# Engineering a nanobody against a UspA family protein

The nanobody covered a helical surface of its target, a nucleotide-binding universal stress protein of the UspA family from Rhodospirillales. On this surface, leucine, valine, methionine and alanine side chains formed a nonpolar patch, bordered by glutamates on one helix and arginines on another.

Target sequence: MPQDRVFLVVVDDSPEKAVALRYACLRVRKSGGRVALLRITEPPEMQEWAGIAALMQEERRQEAEQLLSALAAEVEEMTGALPLQLIREGDPVEEVLEVLAEDPRISILVLATATEGGPGPLTTALTGRHAGALRCPITLVPGGMTDAELDRVT

Starting nanobody sequence: QVQLVESGGGLVQAGGSLRLSCAVSGRTSDINSIGWFRQAPGKEREFVAGILVLIGYTYVADSAKGRFTISRDNAKNSVYLQMDSLKPEDTALYYCAAKLRNSPGPSREPESYAYWGQGTQVTVSS

The predicted pose of the binder on its target:
């Protein structure tokens, strides 16, 4: 059995992604393994001219690469290892399920709850309608947890 | 390319509180972490606290645990050091510093930091 686990964190635009990242990094620092960062971009609208759609798609990919590179530096600072960096285009729920199916090294999906309102659409879908399609455990981290609280449970 | 300006220092009685601010400007996208360091007369500069700017994870020196809290206000591009239960031993010149993403090295070592403020004096009287 592999002794290294991969903790997948979905990097969206929500503020609570940082809590999921801190949780995953603390797990890796304390017990080994690796973080995987997944950024999912939305496809361009089909109504756009092909040239404009291609430019928008390239811009979205470059922004995702820059964001993941910056996060990767901070993940390496916390864990001592560079994370895996994955960029996908498509529906977030479908892409998460596909990544889990394609990479058997991924041991745990880490998500966080919002501090305002209910859980976001991805968390809702993966803990509800699509929960049966998950092939690995999901950890749901309350978005309001402090670093002291996270350190205690990791 | 990065400028750091500390403020909020002053004279306070032992047991009191003080909040330091670090205003960060320039090419902030290159910054990996912001740290607070202090230097007392006759001593070497020592790490106090630091924060990763995207993930938000914080590091606090053992001497400051339970008393000092570091935080960030993204809207103001500022990092704060809340200092509670101050002791005369906390008297020092306090600096904020920025560590860049392309600069390897431990976050607790001053040599890892590329940019420094000019410091703000904290004096804790008995």
């Amino acid at each position: 059995m592999p002794q290294d686990r991969v903790f997948l964190v979905v990097v969206d635009d929500s503020p609570e992604k940082a809590v999921a990242l801190r949780y995953a990094c603390l797990r890796v620092r304390k017990s080994g393994g690796r973080v995987a960062l997944l950024r999912i971009t939305e496809p361009p609208e089909m109504q756009e001219w092909a040239g404009i759609a291609a430019l928008m798609q390239e811009e979205r990919r470059q922004e995702a690469e820059q964001l993941l590179s910056a996060l990767a530096a901070e993940v390496e600072e916390m864990t001592g290892a560079l994370p895996l960096q994955l960029i996908r285009e498509g529906d977030p729920v479908e892409e998460v399920l596909e990544v889990l199916a394609e990479d058997p090294r991924i041991s745990i999906l880490v998500l966080a709850t919002a501090t305002e309102g209910g859980p976001g659409p991805l968390t809702t879908a993966l803990t509800g309608r699509h929960a049966g399609a998950l092939r690995c455990p999901i950890t749901l981290v309350p978005g309001g947890m402090t670093d002291a609280e996270l350190d205690r449970v990791t | 390319q990065v400028q750091l300006v500390e403020s909020g220092g002053g004279l306070v009685q032992a047991g009191g509180s003080l909040r330091l601010s670090c205003a960060v400007s320039g090419r902030t996208s290159d910054i990996n972490s912001i740290g607070w360091f202090r230097q007392a007369p006759g001593k070497e500069r020592e790490f106090v606290a630091g924060i990763l700017v995207l993930i938000g994870y914080t590091y606090v020196a053992d001497s400051a645990k339970g008393r000092f809290t570091i935080s960030r206000d993204n809207a103001k591009n500022s990092v704060y050091l809340q200092m509670d239960s101050l002791k005369p031993e906390d008297t020092a010149l306090y600096y904020c510093a920025a560590k860049l993403r392309n600069s390897p090295g431990p976050s607790r070592e001053p040599e890892s930091y590329a940019y420094w403020g000019q410091g703000t004096q904290v004096t804790v009287s008995s």

Residues are numbered sequentially along each chain, not by an antibody scheme. At the start, the nanobody's CDR2 loop laid L52, L54, I55 and Y57 across the patch, while its backbone formed hydrogen bonds with target E74 and R22. From CDR3, R101 and K99 formed salt bridges with target E74 and E77, respectively.

All structures and binding effects described here came from computation rather than experiment. Each variant was made from, and compared with, the best design so far, called the current lead.

Variant 1. The CDR2 change L54D was predicted to destabilize the complex severely. Leucine had rested against target A70, L71 and E74, with its backbone hydrogen-bonded to E74, whereas the aspartate variant could not be placed reliably. Losing nonpolar contact and bringing a negative charge next to a glutamate probably both contributed. The starting design remained the current lead.

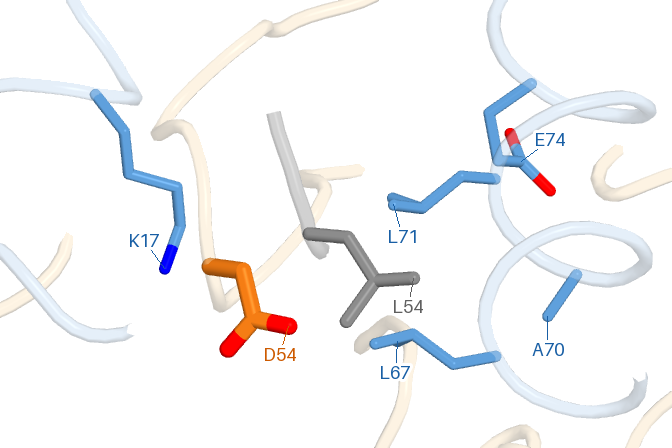
L54D, with the old side chain in gray, the new one in orange, and target K17, L67, A70, L71 and E74 in blue. The close-ups each come from a single predicted structure, whose polar contacts are dashed; the text goes by what most predictions agree on, which may be fewer bonds.

Variant 2. At the next position, I55L was computed to be favorable. Isoleucine had packed against target L21, R22, E74 and V75. Leucine exchanged the packing on R22 for contact with M78 and kept the backbone hydrogen bonds to R22 and E74. Since these side chains are isomers, the gain probably came from shape, with a branch farther from the backbone fitting the patch better. This variant became the current lead.

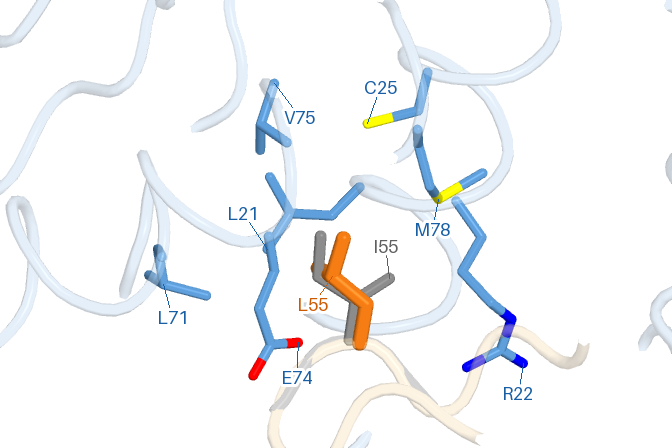
I55L among target L21, R22, E74, V75 and M78.

Variant 3. L55F, at the same site, was computed to be highly unfavorable. In place of leucine's fit against target L21, E74, V75 and M78, there was no dependable binding arrangement. Phenylalanine is also hydrophobic, so its larger, rigid ring was the likely difficulty. Leucine was retained.

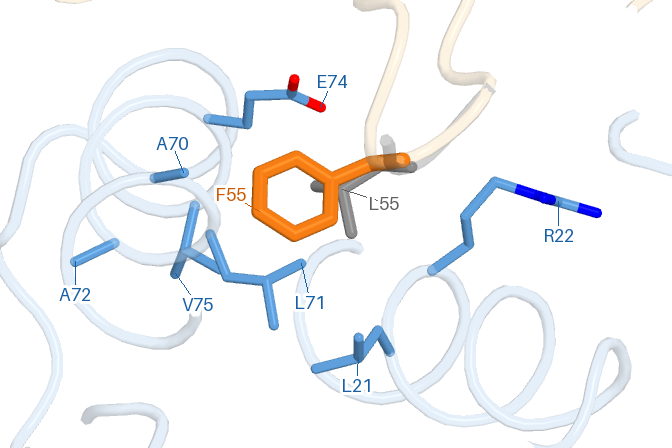
L55F superimposed on the earlier design's pose, near target L21, R22, L71, E74 and V75.

Variant 4. In CDR3, R101Y was predicted to destabilize the complex and was not kept. Tyrosine still touched target A70, but lacked arginine's hydrogen bond to the A70 backbone and its salt bridge with E74. A neutral ring apparently could not replace a flexible, positively charged side chain at this acidic edge.

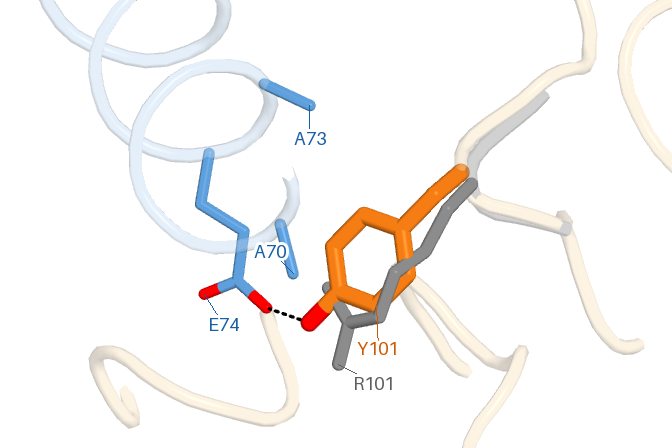
R101Y beside target A70, A73 and E74.

Variant 5. N32S/S107W, which altered CDR1 and CDR3 together, was computed to be unfavorable. Both original residues had hydrogen-bonded to target E77. The shorter S32 only grazed E74 and E77, and W107 lay against E77 without hydrogen bonding. Nanobody R101 also lost its salt bridge with E74. These polar losses plausibly explained the result, although the share of each change could not be separated. Neither was carried forward.

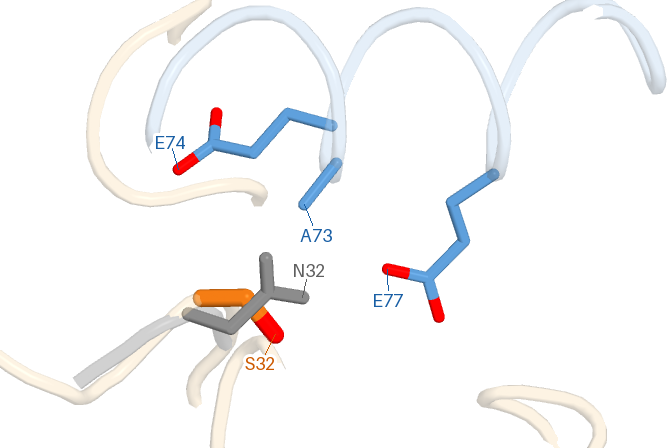
N32S with target A73, E74 and E77.

Variant 6. N32H was predicted to stabilize the complex. Histidine preserved the hydrogen bond to target E77 and added packing against A73 and E74, as suits a ring with both polar atoms and a flat face. That gain apparently outweighed losses elsewhere in the nanobody: Y57's contact with target L26, K99's salt bridge with E77, and R101's hydrogen bond to the A70 backbone. The current lead now carried N32H/I55L.

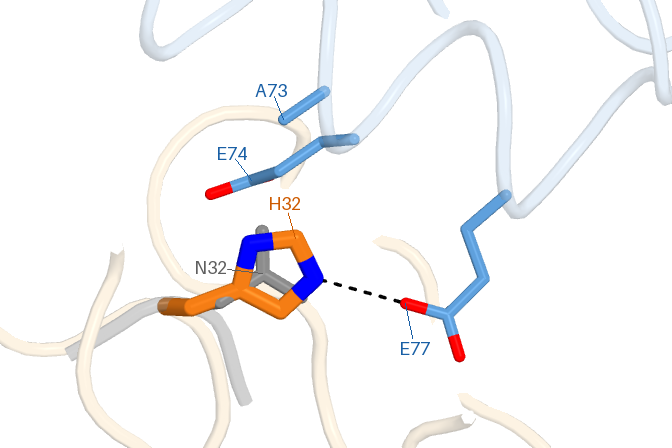
N32H alongside target A73, E74 and E77.

Variant 7. A large destabilization was predicted for Y57E in CDR2. Tyrosine had packed against target R22 and M78 and hydrogen-bonded to R29. Glutamate formed salt bridges with both arginines and still touched M78, while nanobody S107 lost its backbone hydrogen bond to target E77. Charge pairs near solvent often yield little net benefit, and these probably failed to repay the loss of the ring. Tyrosine stayed.

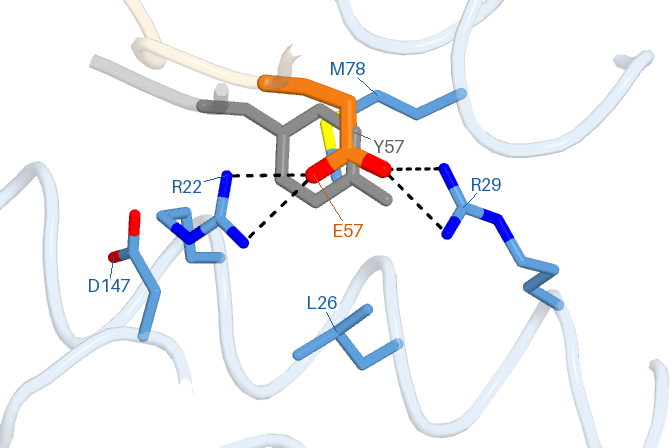
Y57E near target R22, L26, R29, M78 and D147.

Variant 8. The CDR2 change L52V was computed to be strongly unfavorable and was discarded. Leucine had lain against target E74, but with valine the model found no convincing placement for the nanobody. The shorter side chain may have lacked reach, or its branch next to the backbone may have disturbed the loop.

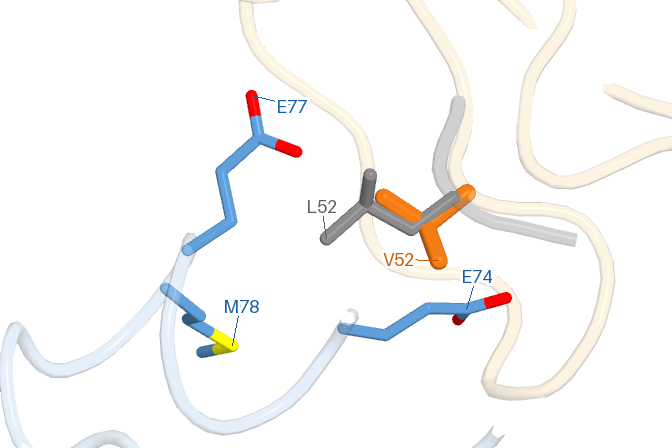
L52V overlaid on the earlier design's pose, with target E74, E77 and M78.

Variant 9. L52I was predicted to destabilize the complex greatly, so leucine was again kept. Its contact with target E74 gave way to an uncertain binding geometry. Isoleucine matches leucine in size but, like valine, branches at the β-carbon. Taken together, the two variants suggested that side-chain shape mattered here beyond volume alone.

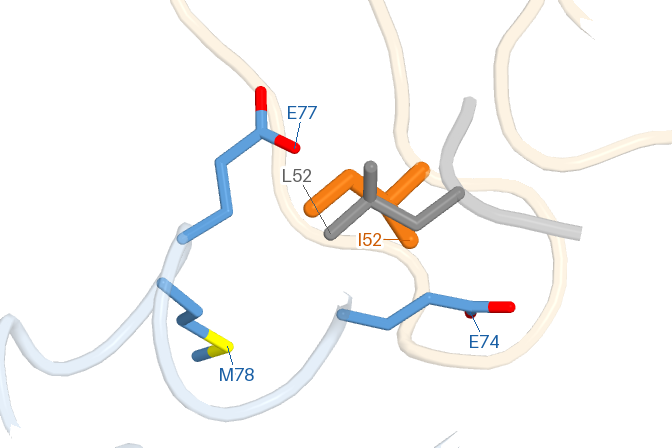
L52I next to target E74, E77 and M78.

Variant 10. Together, the CDR2 changes V53M/Y59I were computed to be favorable. Methionine kept the backbone hydrogen bond that valine had made to target E74. I59 brushed target E77, where tyrosine had made no lasting contact, and nanobody Y57 stopped packing against target R22. These contacts did not explain the improvement, and neither change was tested alone. Both joined N32H/I55L in the current lead.

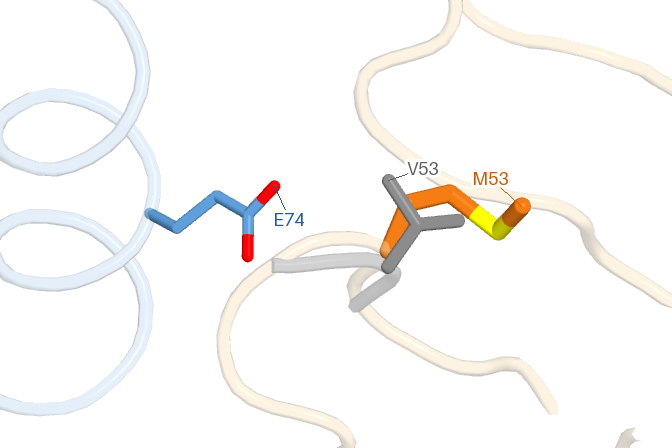
V53M beside target E74.

Variant 11. Y57I was predicted to destabilize the complex and was set aside. Isoleucine kept tyrosine's contact with target M78 and added one with R22. Meanwhile, M78 lost its contact with nanobody L55 and gained one with L52. The branched side chain may have shifted the loop into a less suitable fit than the aromatic ring supported.

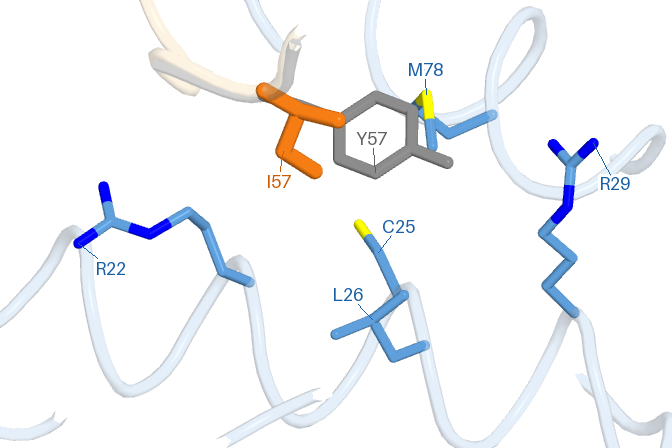
Y57I among target R22, C25, L26, R29 and M78.

Variant 12. The computed effect of L52F was unfavorable. Phenylalanine reached target E77 as well as E74. Nanobody H32 gained a hydrogen bond to the target A73 backbone and packing against E77, and K99 recovered its salt bridge with E77. However, nanobody L55 lost contact with target M78, as it had in variant 11. Added contacts around the polar border may have been worth less than a close fit on the nonpolar patch. The current lead was unchanged.

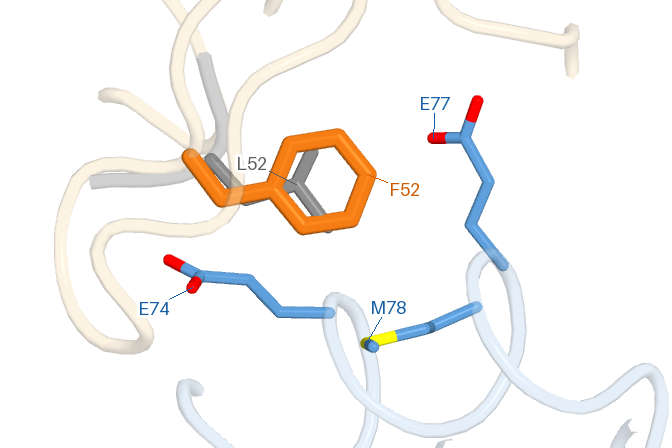
L52F with target E74, E77 and M78.

Variant 13. T58I/P106I, spanning CDR2 and CDR3, was predicted to destabilize the complex markedly. Before and after, position 58 only skimmed target D147, and position 106 only skimmed E77. The visible losses were indirect, as nanobody H32 and S107 gave up their hydrogen bonds to E77. Replacing a rigid proline could have loosened CDR3, although that change was not tested separately. The pair was dropped.

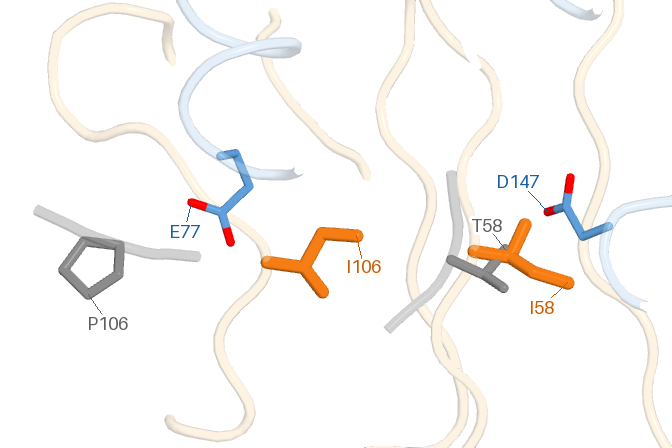
T58I/P106I with target E77 and D147.

Variant 14. T58V was computed to be essentially neutral, and the current lead kept its threonine. Valine, similar in shape but lacking the hydroxyl, made the same marginal contact with target D147. The hydroxyl therefore seemed dispensable at this stage. This hinted that P106I had been the costly change in variant 13, without excluding an effect of the larger isoleucine at 58.

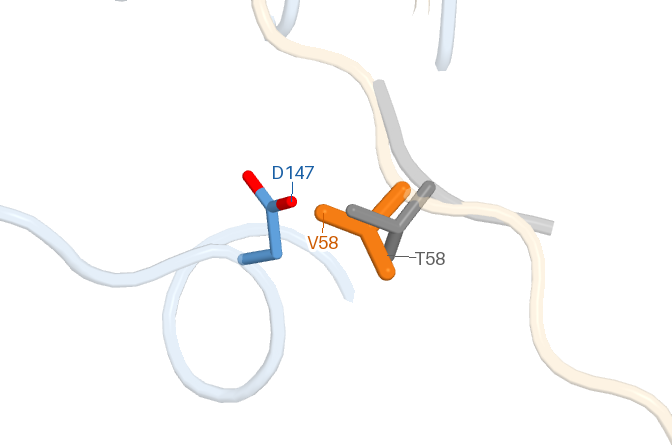
T58V near target D147.

Variant 15. L52R was computed to be very unfavorable and was rejected. Arginine replaced leucine's packing on target E74 with a salt bridge to E77, while nanobody H32 lost its hydrogen bond to E77 and its packing on A73 and E74. Nanobody Y57 now touched E77, and nanobody R72 met target D147 but approached the like-charged target R22. The new salt bridge appeared to come at the price of a rearranged interface.

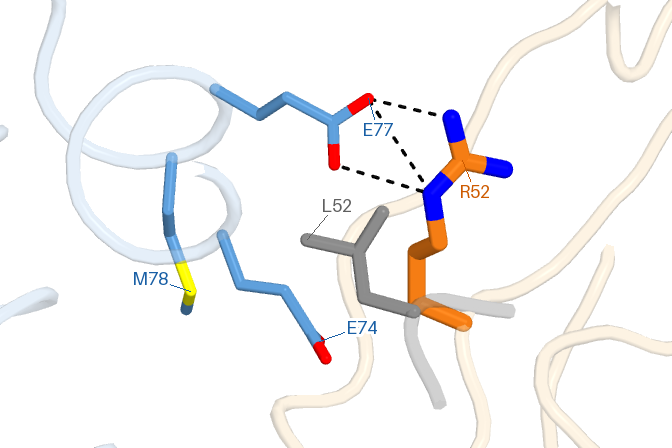
L52R alongside target E74, E77 and M78.

Variant 16. With Y57A, the complex was predicted to be far less stable. Tyrosine had covered target M78, and trimming it to a methyl group left no trustworthy model of the bound nanobody. Alongside the glutamate and isoleucine results, this suggested a need for nonpolar bulk, best supplied by the ring. Tyrosine was retained.

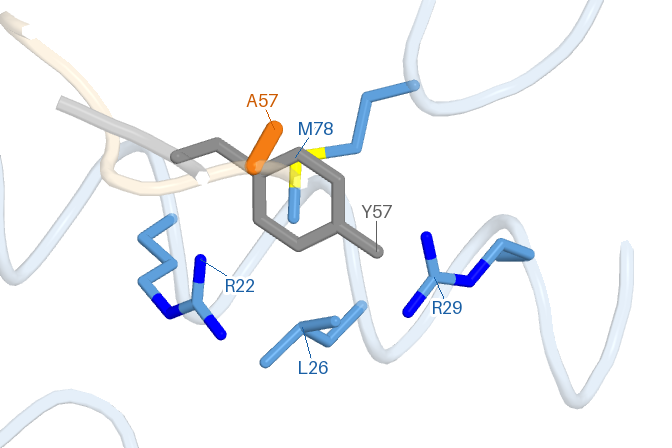
Y57A with target R22, L26, R29 and M78.

Variant 17. The CDR2 combination L52K/L54N was predicted to destabilize the complex sharply and was not adopted. Both leucines had contacted target E74, and L54 had also covered A70 and L71. With lysine and asparagine, no well-defined complex emerged. The effects could not be separated, but they agreed with the earlier costs of placing polar side chains at either position.

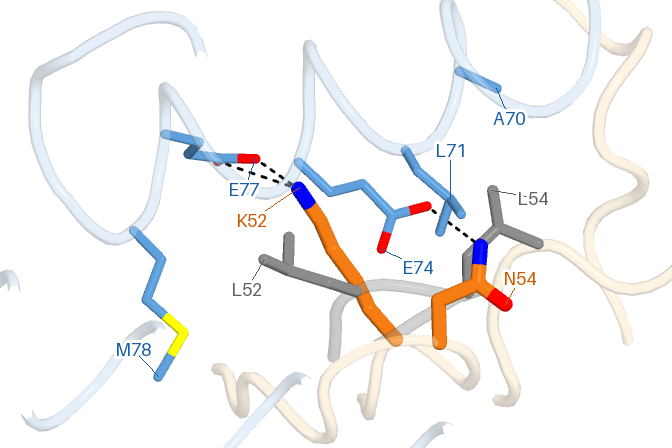
L52K/L54N near target A70, L71, E74, E77 and M78.

The best design overall was variant 10, carrying N32H/V53M/I55L/Y59I. It was predicted to form a much more stable complex than the starting nanobody, and its interface was modelled with confidence.

Final nanobody sequence: QVQLVESGGGLVQAGGSLRLSCAVSGRTSDIHSIGWFRQAPGKEREFVAGILMLLGYTIVADSAKGRFTISRDNAKNSVYLQMDSLKPEDTALYYCAAKLRNSPGPSREPESYAYWGQGTQVTVSS

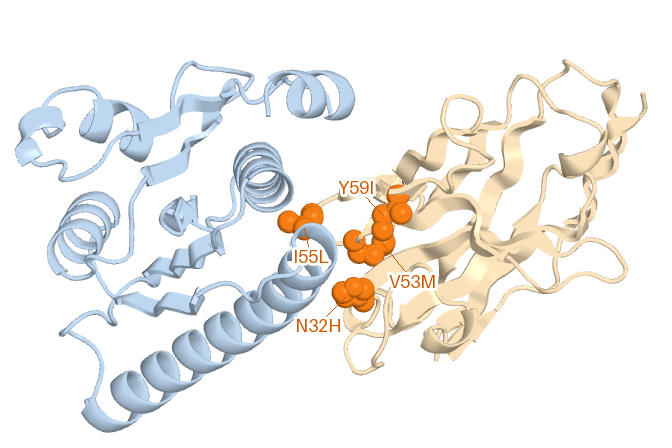
The whole final complex, with the target in pale blue, the nanobody in pale orange, and the side chains changed by N32H/V53M/I55L/Y59I as orange spheres.

For this target, the predictions favored a closely fitted, nonpolar CDR2 whose backbone at positions 53 to 55 hydrogen-bonded to target E74. Among the side chains tried, leucine was preferred at 52, against target E74; at 54, against A70 and L71; and at 55, among L21, L71, V75 and M78. Tyrosine was preferred at 57, over target M78. Methionine at 53 and isoleucine at 59 were supported only as a pair.

Around this core, the predictions favored polar partners for the target's glutamates: arginine at nanobody position 101 to pair with E74, and histidine at 32 and serine at 107 to hydrogen-bond with E77. They argued against β-branching at 52, phenylalanine at 52 or 55, a smaller side chain at 57, and changes that cost the hydrogen bonds to E77. They also disfavored the charged replacements tried at 52, 54 and 57, even where these formed new salt bridges with the target.